Changing a minibinder against a B3/B4 tRNA-binding domain-containing protein

The target is a B3/B4 tRNA-binding domain-containing protein from Actinomycetes.

Target sequence: MPVIDDIAVDAAVTALRPDFAVLVMTAHGLANGPADDRSRGWLAEAAEAAVPPDDARIEAWRAAYRAFGAKPQRTRPSVDALVRRMPLPEINQVVDAYNAVSVRHGLPIGGEDLRRYTGPARLVRAAGDEPSEEALGEPEIGEVVWRDDTGVTCRRWNWRQCVRTRITEETVDALFLLERLEPLTIEGLRAAGDDLAGKLSEISPGVRIETRLVG

Starting binder sequence: MTEEERAEKFLEAIMEVFGDVDNDPHQAREIVRILFNPELSEKEKFQLVFHLVVITPDELEKIKELLQ

Computed backbone of the complex, before any changes:
């Protein structure tokens, strides 16, 4: 089933932030592994090139969190949390790649293991009763969440992903969600996508990458 | 000490170590379960914790000292 064509942003989210877009990327045939000298180099470069925590691109995400009722100083958008923890720790080659791209380009990027995913990814305003892992807790009514057919995959838009779909060293097929609000331009979003695709191709020369812009 | 009491101590330790809280009681309880799980290697513990809270290895070690 082509996961990339099935990904949806609900109208209620678009109404909240009409400027939202997501560049959806699938990668098949990843050869992930523990951090190596190349991925350490990407993290080192990111430490010098990261957008500052007060960047307008990050502030847009704090505003979006306030719009659905979160307190962004208590539950930070993913990129906001990352820029405050430089230099980033090494996790694995794929995670290090997308975290380095995230802080360099000033946008949230999440990765999902597609072999653990069930049905299409959807960005919705929660009813508050969605299935959710104990570690995540239940979403609040109106909270923006990513989900699949099993349940919540990410609370508070891009705040915290569930454990089930995390990228591991054994991940072969992945979904990446590169999330954009103004002032990041669509051209800037595509540049972040190209940067990530390049890094993934260096990790895994045989990888097959597809992208789709939604929104 | 209950899991809830340990989770509260974890959140206090995060505030002390990096002056900010980017977590909640559900994640804090799971992080405590991970840290005290004898079946997990230290590498597995760090990677699962980082998935639940953006943290460096040095910061996690400081937090573990505060939880003792």
């Amino acid at each position: 089933m082509p996961v990339i064509d099935d990904i949806a942003v609900d109208a209620a989210v678009t109404a909240l932030r009409p400027d939202f877009a997501v560049l959806v990327m699938t990668a098949h045939g990843l050869a992930n592994g523990p951090a190596d000298d190349r991925s350490r180099g990407w993290l080192a470069e990111a430490a010098e090139a990261a957008v500052p925590p007060d960047d307008a691109r990050i502030e847009a995400w704090r505003a979006a969190y306030r719009a659905f009722g979160a307190k962004p100083q208590r539950t930070r958008p993913s990129v906001d949390a990352l820029v405050r923890r430089m230099p980033l720790p090494e996790i694995n080659q794929v995670v290090d790649a997308y975290n380095a791209v995230s802080v360099r380009h000033g946008l949230p990027i999440g990765g999902e293991d597609l072999r653990r995913y069930t049905g299409p990814a959807r960005l919705v305003r929660a009813a508050g009763d969605e299935p959710s892992e104990e570690a995540l807790g239940e979403p609040e009514i109106g909270e923006v969440v990513w989900r699949d057919d099993t349940g919540v995959t990410c609370r508070r838009w891009n705040w915290r992903q569930c454990v089930r779909t995390r990228i591991t060293e054994e991940t072969v097929d992945a979904l990446f969600l590169l999330e954009r609000l103004e002032p990041l331009t669509i051209e800037g979003l595509r540049a972040a996508g190209d940067d990530l695709a390049g890094k993934l191709s260096e990790i895994s020369p045989g990888v097959r990458i597809e992208t789709r812009l939604v929104g | 000490m209950t899991e809830e009491e340990r989770a509260e101590k974890f959140l206090e330790a995060i505030m002390e170590v990096f002056g900010d809280v980017d977590n909640d009681p559900h994640q804090a309880r799971e992080i405590v379960r991970i840290l005290f799980n004898p079946e997990l290697s230290e590498k597995e513990k760090f990677q699962l914790v980082f998935h639940l809270v953006v943290i460096t290895p040095d910061e996690l070690e400081k937090i573990k000292e505060l939880l003792q």

All structures and binding outcomes here come from computation, not measurement.

The first design changes the binder's Phe18 to Tyr, Glu30 to Gln, Leu48 to Met and Val54 to Thr. Predicted affinity is far lower. In the starting sequence, Phe18 lies against the target's Arg85, Glu30 against Ala135, Leu48 against Arg166, and Val54 against Ala81, Leu82 and Arg85. Threonine may suit that largely nonpolar patch less well, but the variant has no reliable modelled position, so the cause is unclear. The starting sequence remains the parent sequence, on which further changes are made.

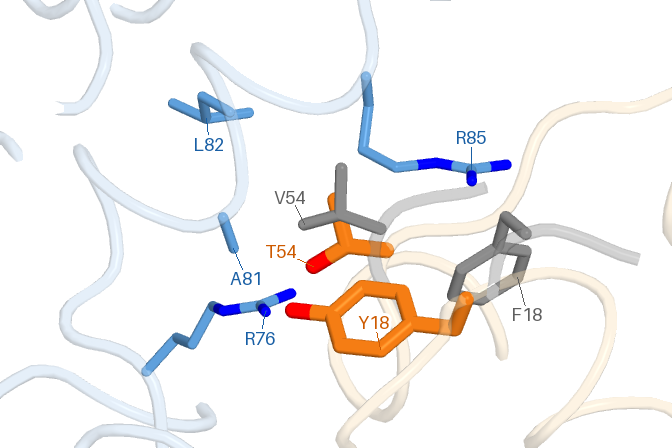
Val54 to Thr and Phe18 to Tyr, with old side chains gray, new ones orange, and the target's Arg76, Ala81, Leu82 and Arg85 blue. Throughout, dashed lines are the polar contacts of just the one model drawn; the description keeps to bonds found in a majority of the models.

Next, the binder's Asp24 changes to Leu, Leu48 to Gly, Val54 to Gln and Glu59 to Ser. Computed binding goes down sharply, and no dependable complex emerges. In the parent, Asp24 and Glu59 form salt bridges with the target's Arg156 and Arg85, which neutral replacements cannot make. Glycine may also loosen the binder's third helix.

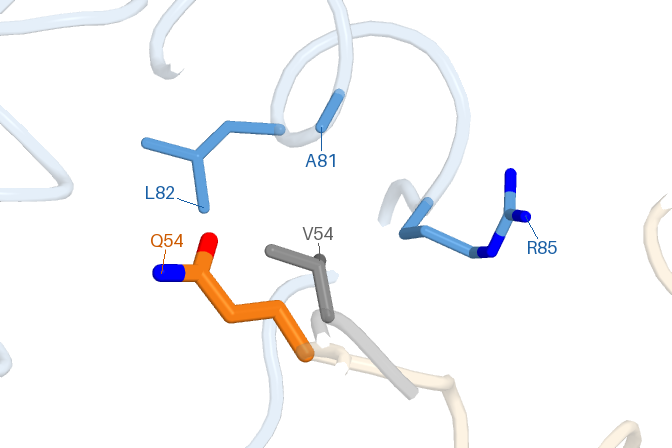
Val54 to Gln, laid onto the parent's pose, beside the target's Ala81, Leu82 and Arg85.

Changing the binder's Arg33 to Asn, Phe50 to His, Val53 to Leu and Val54 to Leu gives a much poorer predicted binder. The parent's Arg33 pairs with the target's Glu134 and its Phe50 covers Pro89 and Ile91, while Val53 only grazes Arg160. Losing a charge and a hydrophobic ring could both matter, though the variant's placement is too uncertain to tell.

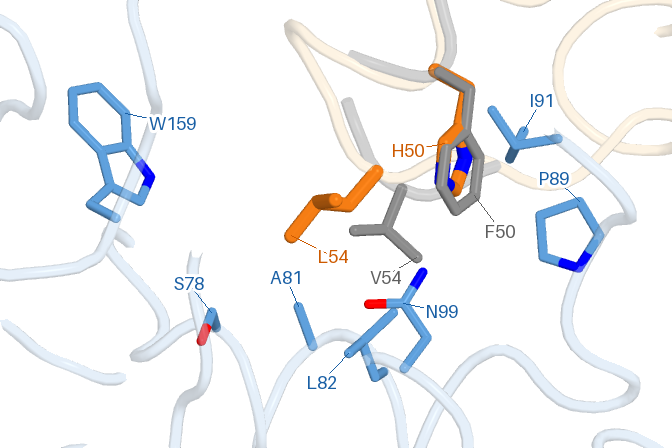
Val54 to Leu and Phe50 to His, with target residues including Ala81, Leu82, Pro89 and Ile91.

A design changing only the binder's Pro57 to Asp is predicted to bind far more weakly. Pro57, in the fourth helix, rests on the target's Pro89. The variant cannot be placed with confidence, but a charged group is plausibly a poor substitute for a rigid, nonpolar ring here.

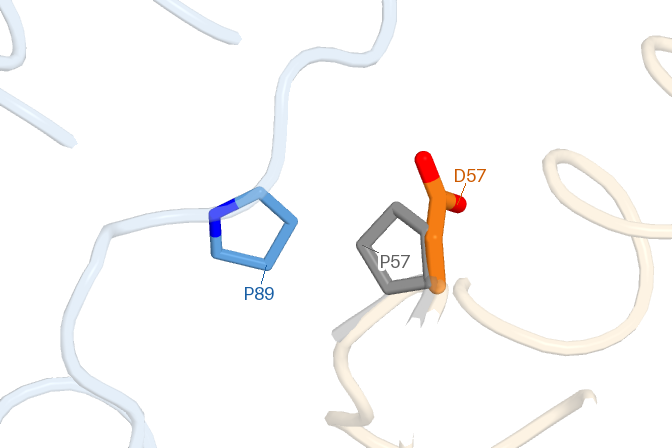
Pro57 to Asp beside the target's Pro89.

With the binder's Gln27 changed to Leu, Lys43 to Arg and Thr56 to Ser, predicted affinity is higher. In the second helix, Gln27 touches the target's Trp159 and Arg160, whereas Leu27 touches only Arg160, whose long carbon chain may suit a nonpolar neighbor. Arg43 keeps the salt bridge to the target's Glu169, and position 56 still just brushes Arg85. Elsewhere, the binder's Asp24 trades packing on Trp159 for a salt bridge with Arg160, and its Leu52 now reaches Val163. No one change can be credited, and all three enter the parent sequence.

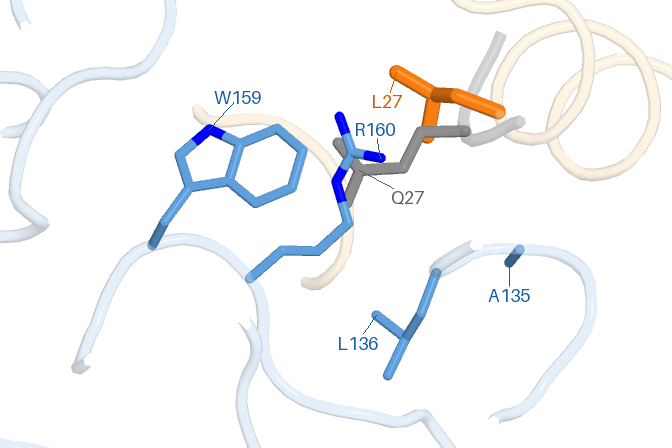
Gln27 to Leu with the target's Ala135, Leu136, Trp159 and Arg160.

The next design changes the binder's Phe18 to Leu, Asp20 to Leu, Arg43 to Gln and Leu52 to His. It is a much poorer predicted binder. Leu18 largely loses the target's Arg85, Gln43 cannot keep the salt bridge to Glu169, and position 20 stays marginal. His52 gives up leucine's packing on the target's Ala135 and Val163 and its backbone hydrogen bond to Arg160. The binder's His26 gains contacts with Glu134 and Ala135, but its Arg33 loses the salt bridge to Glu134. The losses appear to outweigh the gains.

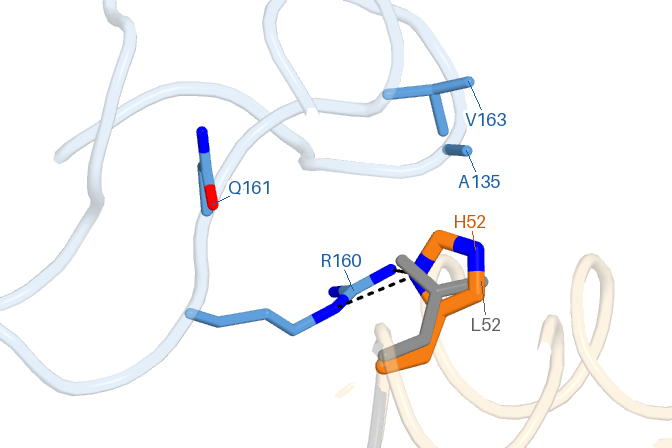
Leu52 to His with the target's Ala135, Arg160, Gln161 and Val163.

When the binder's Val54 changes to Met, Pro57 to Ala and Glu59 to Arg, computed binding goes down steeply. Met54 keeps the target's Leu82 and reaches Ser78, but leaves Ala81 and Arg85. Ala57 still meets the target's Pro89 and adds packing and a backbone hydrogen bond with Pro87. Arg59 loses the salt bridge to the target's Arg85, as expected of a like charge. The binder's Asp24, Phe46 and His51 also lose contacts, so the damage seems to spread.

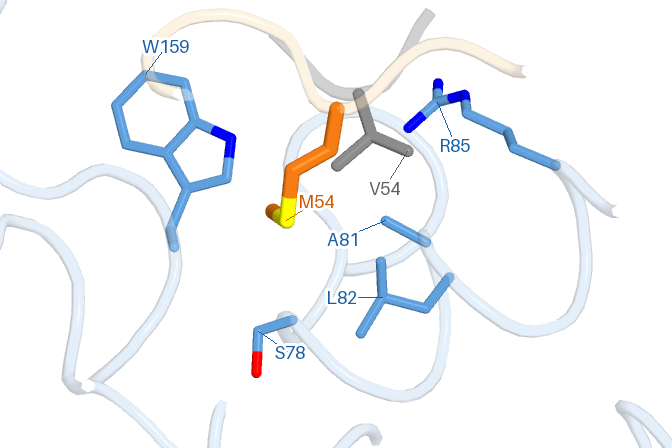
Val54 to Met with the target's Ser78, Ala81, Leu82, Arg85 and Trp159.

Another design changes the binder's Val54 to Met alone. Predicted affinity is lower. This loop residue again trades packing on the target's Ala81 and Arg85 for Ser78, keeps Leu82, and now hydrogen bonds to Arg85 through its backbone. In this parent, the longer side chain may fit the patch less snugly. The smaller drop suggests that the changes at 57 and 59 added to the previous loss.

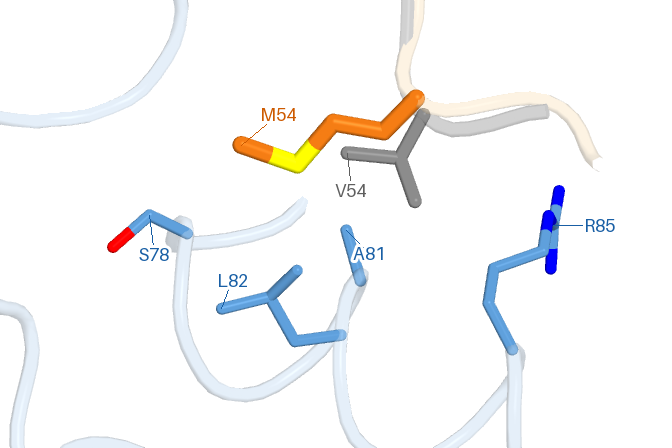
Val54 to Met beside the target's Ser78, Ala81, Leu82 and Arg85.

Changing the binder's Arg33 to Glu, Arg43 to Leu and Gln47 to Asn gives a design predicted to bind much more weakly, with no trustworthy pose. The parent's arginines pair with the target's Glu134 and Glu169. Neither replacement can do so, and Glu33 could repel Glu134. Asparagine may also be too short to reproduce Gln47's hydrogen bond to the backbone of the target's Ile91.

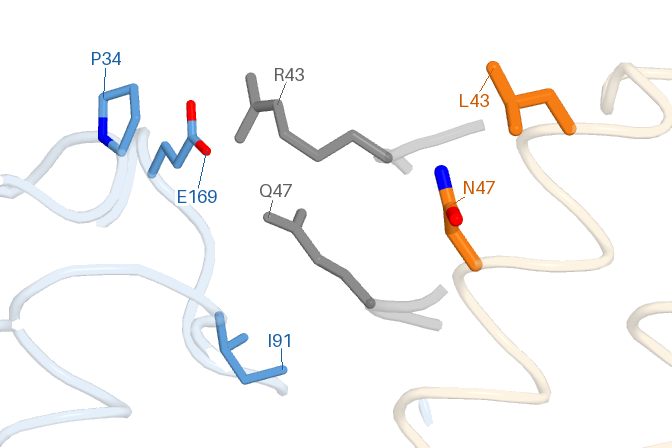
Arg43 to Leu and Gln47 to Asn, laid onto the parent's pose, with the target's Pro34, Ile91 and Glu169.

The binder's Phe46 then changes to Val, Leu52 to Phe and Glu59 to Lys. Predicted affinity is far lower. The model does not settle on a complex, so explanations rest on the parent. Valine would cover less of the target's Pro89 and Ile91, phenylalanine might crowd Ala135 and Val163, and lysine would put a positive charge beside Arg85.

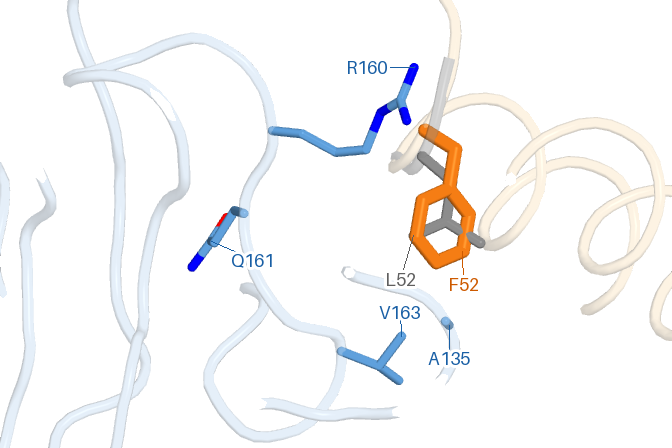
Leu52 to Phe with the target's Ala135, Arg160, Gln161 and Val163.

A design changing the binder's Leu48 to Met, His51 to Met, Leu52 to Asp and Ser56 to Tyr is a far poorer predicted binder. In the parent, His51 hydrogen bonds to the backbone of the target's Gln161 and Cys162, with Leu48 and Leu52 packing nearby. A charge at 52 may be costly beside the target's nonpolar Ala135 and Val163, but without a credible pose this remains a guess.

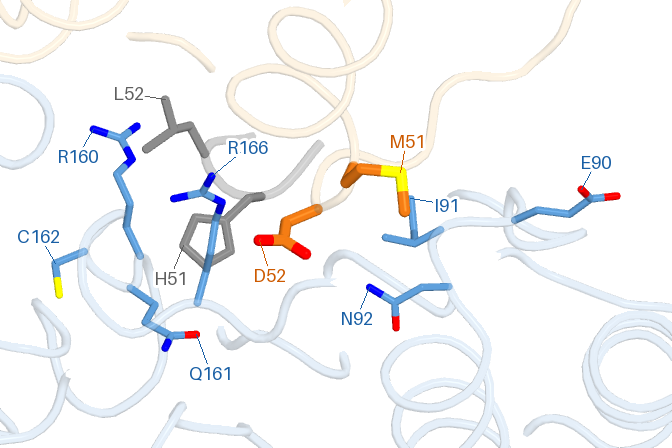
Leu52 to Asp and His51 to Met, laid onto the parent's pose, with target residues including Arg160, Gln161, Cys162 and Arg166.

With the binder's Leu27 changed to Trp, computed binding goes up. Both residues lie against the target's Arg160, but tryptophan offers a broad aromatic face, which often suits arginine and may explain the gain. The binder's Asp22 also gains a backbone hydrogen bond with the target's Arg74, and its His26 packs against and hydrogen bonds to Glu134, while Asp24 loses its salt bridge with Arg160. Trp27 joins the parent sequence.

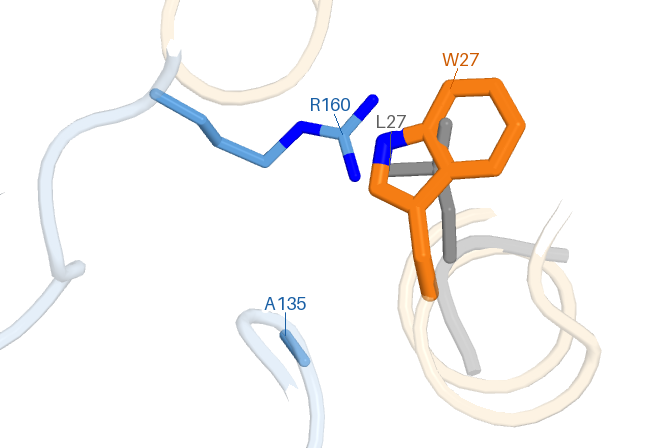
Leu27 to Trp with the target's Ala135 and Arg160.

Changing the binder's Met15 to Lys, Gly19 to Pro and Val54 to Met yields a poorer predicted binder. Positions 15 and 19 make no lasting contact with the target before or after. Met54 keeps the target's Leu82 and the backbone hydrogen bond to Arg85, but loses packing on Ala81 and Arg85. The binder's Phe46 also slips off Ile91, its Gln47 loses a hydrogen bond to Glu169, and its Glu30 comes near the like-charged Glu134.

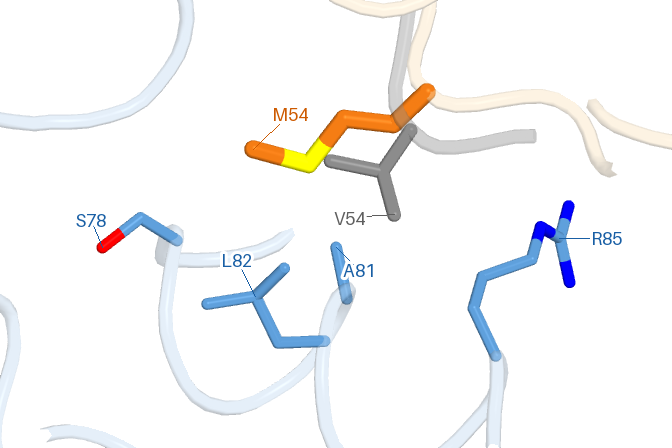
Val54 to Met with the target's Ser78, Ala81, Leu82 and Arg85.

The binder's Pro57 changes to Asp again, now in the parent carrying Trp27. Computed binding goes down a long way, and the placement is once more unreliable. The repeat supports the idea that aspartate cannot replace proline against the target's Pro89.

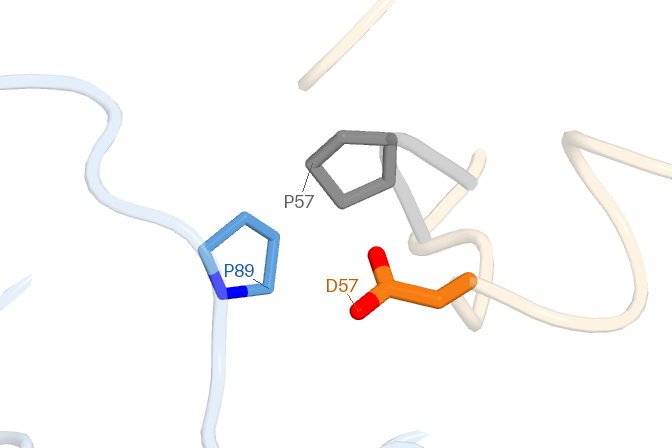
Pro57 to Asp, laid onto the parent's pose, beside the target's Pro89.

The next design changes the binder's Val21 to Ile, His26 to Ala, His51 to Thr and Val54 to Met. It is predicted to bind more tightly. Ile21, like valine, only skims the target's Arg74, and Ala26 touches Glu134 without histidine's hydrogen bond. Thr51 keeps packing on the target's Gln161 but loses the hydrogen bonds and the contacts with Val163 and Arg166. Met54 now spans the target's Ser78, Ala81 and Leu82 and keeps the backbone hydrogen bond to Arg85. Its accompanying changes may let it seat better than before, but the contacts do not clearly explain the gain. All four changes pass into the parent sequence.

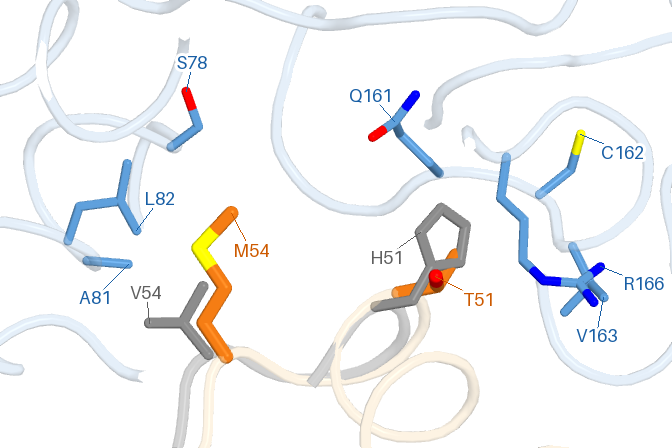
His51 to Thr and Val54 to Met, with target residues including Ser78, Ala81, Leu82 and Gln161.

With the binder's Ile21 changed to Leu, Asp22 to Asn and Phe46 to Lys, predicted affinity is much lower. Leu21 remains peripheral. Asp22 forms a salt bridge with the target's Arg156, packs on Thr75 and Trp159, and hydrogen bonds through its backbone to Arg74 and Arg160, whereas Asn22 makes only faint contact. Lys46 exchanges packing on the target's Pro89 and Ile91 for a hydrogen bond to the backbone of Glu90. Either loss could be important, and the parent is retained.

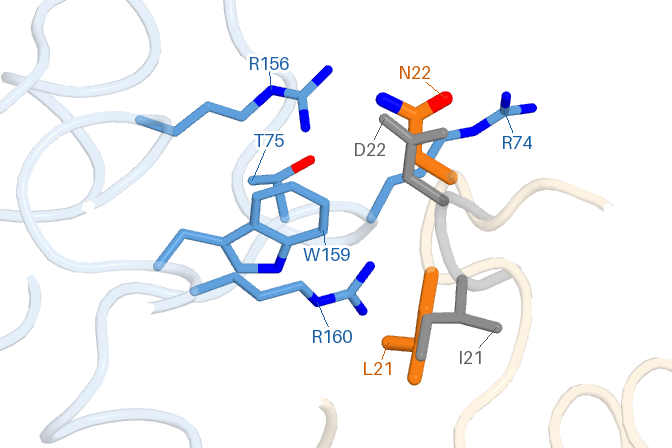
Asp22 to Asn and Ile21 to Leu with the target's Arg74, Thr75, Arg156, Trp159 and Arg160.

The best design carries Ile21, Ala26, Trp27, Arg43, Thr51, Met54 and Ser56. It has a confidently modelled interface and is a far better predicted binder than the starting sequence.

Best binder sequence: MTEEERAEKFLEAIMEVFGDIDNDPAWAREIVRILFNPELSEREKFQLVFTLVMISPDELEKIKELLQ

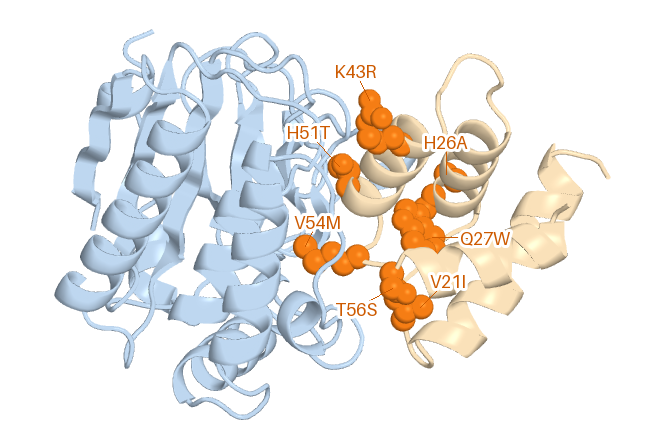
The whole final complex, with the target pale blue, the binder pale orange and side chains that differ from the start as orange spheres.

Against this target, the predictions favor nonpolar packing supported by complementary charges. The clearest evidence comes from single changes in the binder: tryptophan over leucine at 27, against the target's Arg160, and proline over aspartate at 57, against Pro89. The favored design also has Phe46 and Phe50 on the target's Pro89 and Ile91, Phe18 on Arg85, Leu48 on Arg166 and Leu52 on Val163. Position 54 appears to want a nonpolar side chain facing the target's Ala81 and Leu82, with the choice of valine or methionine depending on the rest of the binder.

Among polar contacts, the predictions favor the binder's acidic Asp20, Asp22 and Glu59 opposite the target's Arg74, Arg156 and Arg85, and its basic Arg29 and Arg43 opposite Glu134 and Glu169. The binder's Gln47 supplies hydrogen bonds to Ile91, Asn92 and Glu169, while smaller residues are tolerated at 26 and 51. The modelled results argue against removing the charge at 22 or 43, reversing it at 59, shrinking the aromatic residues, or putting charged groups on the nonpolar patches, although most of those changes were tried only in combination.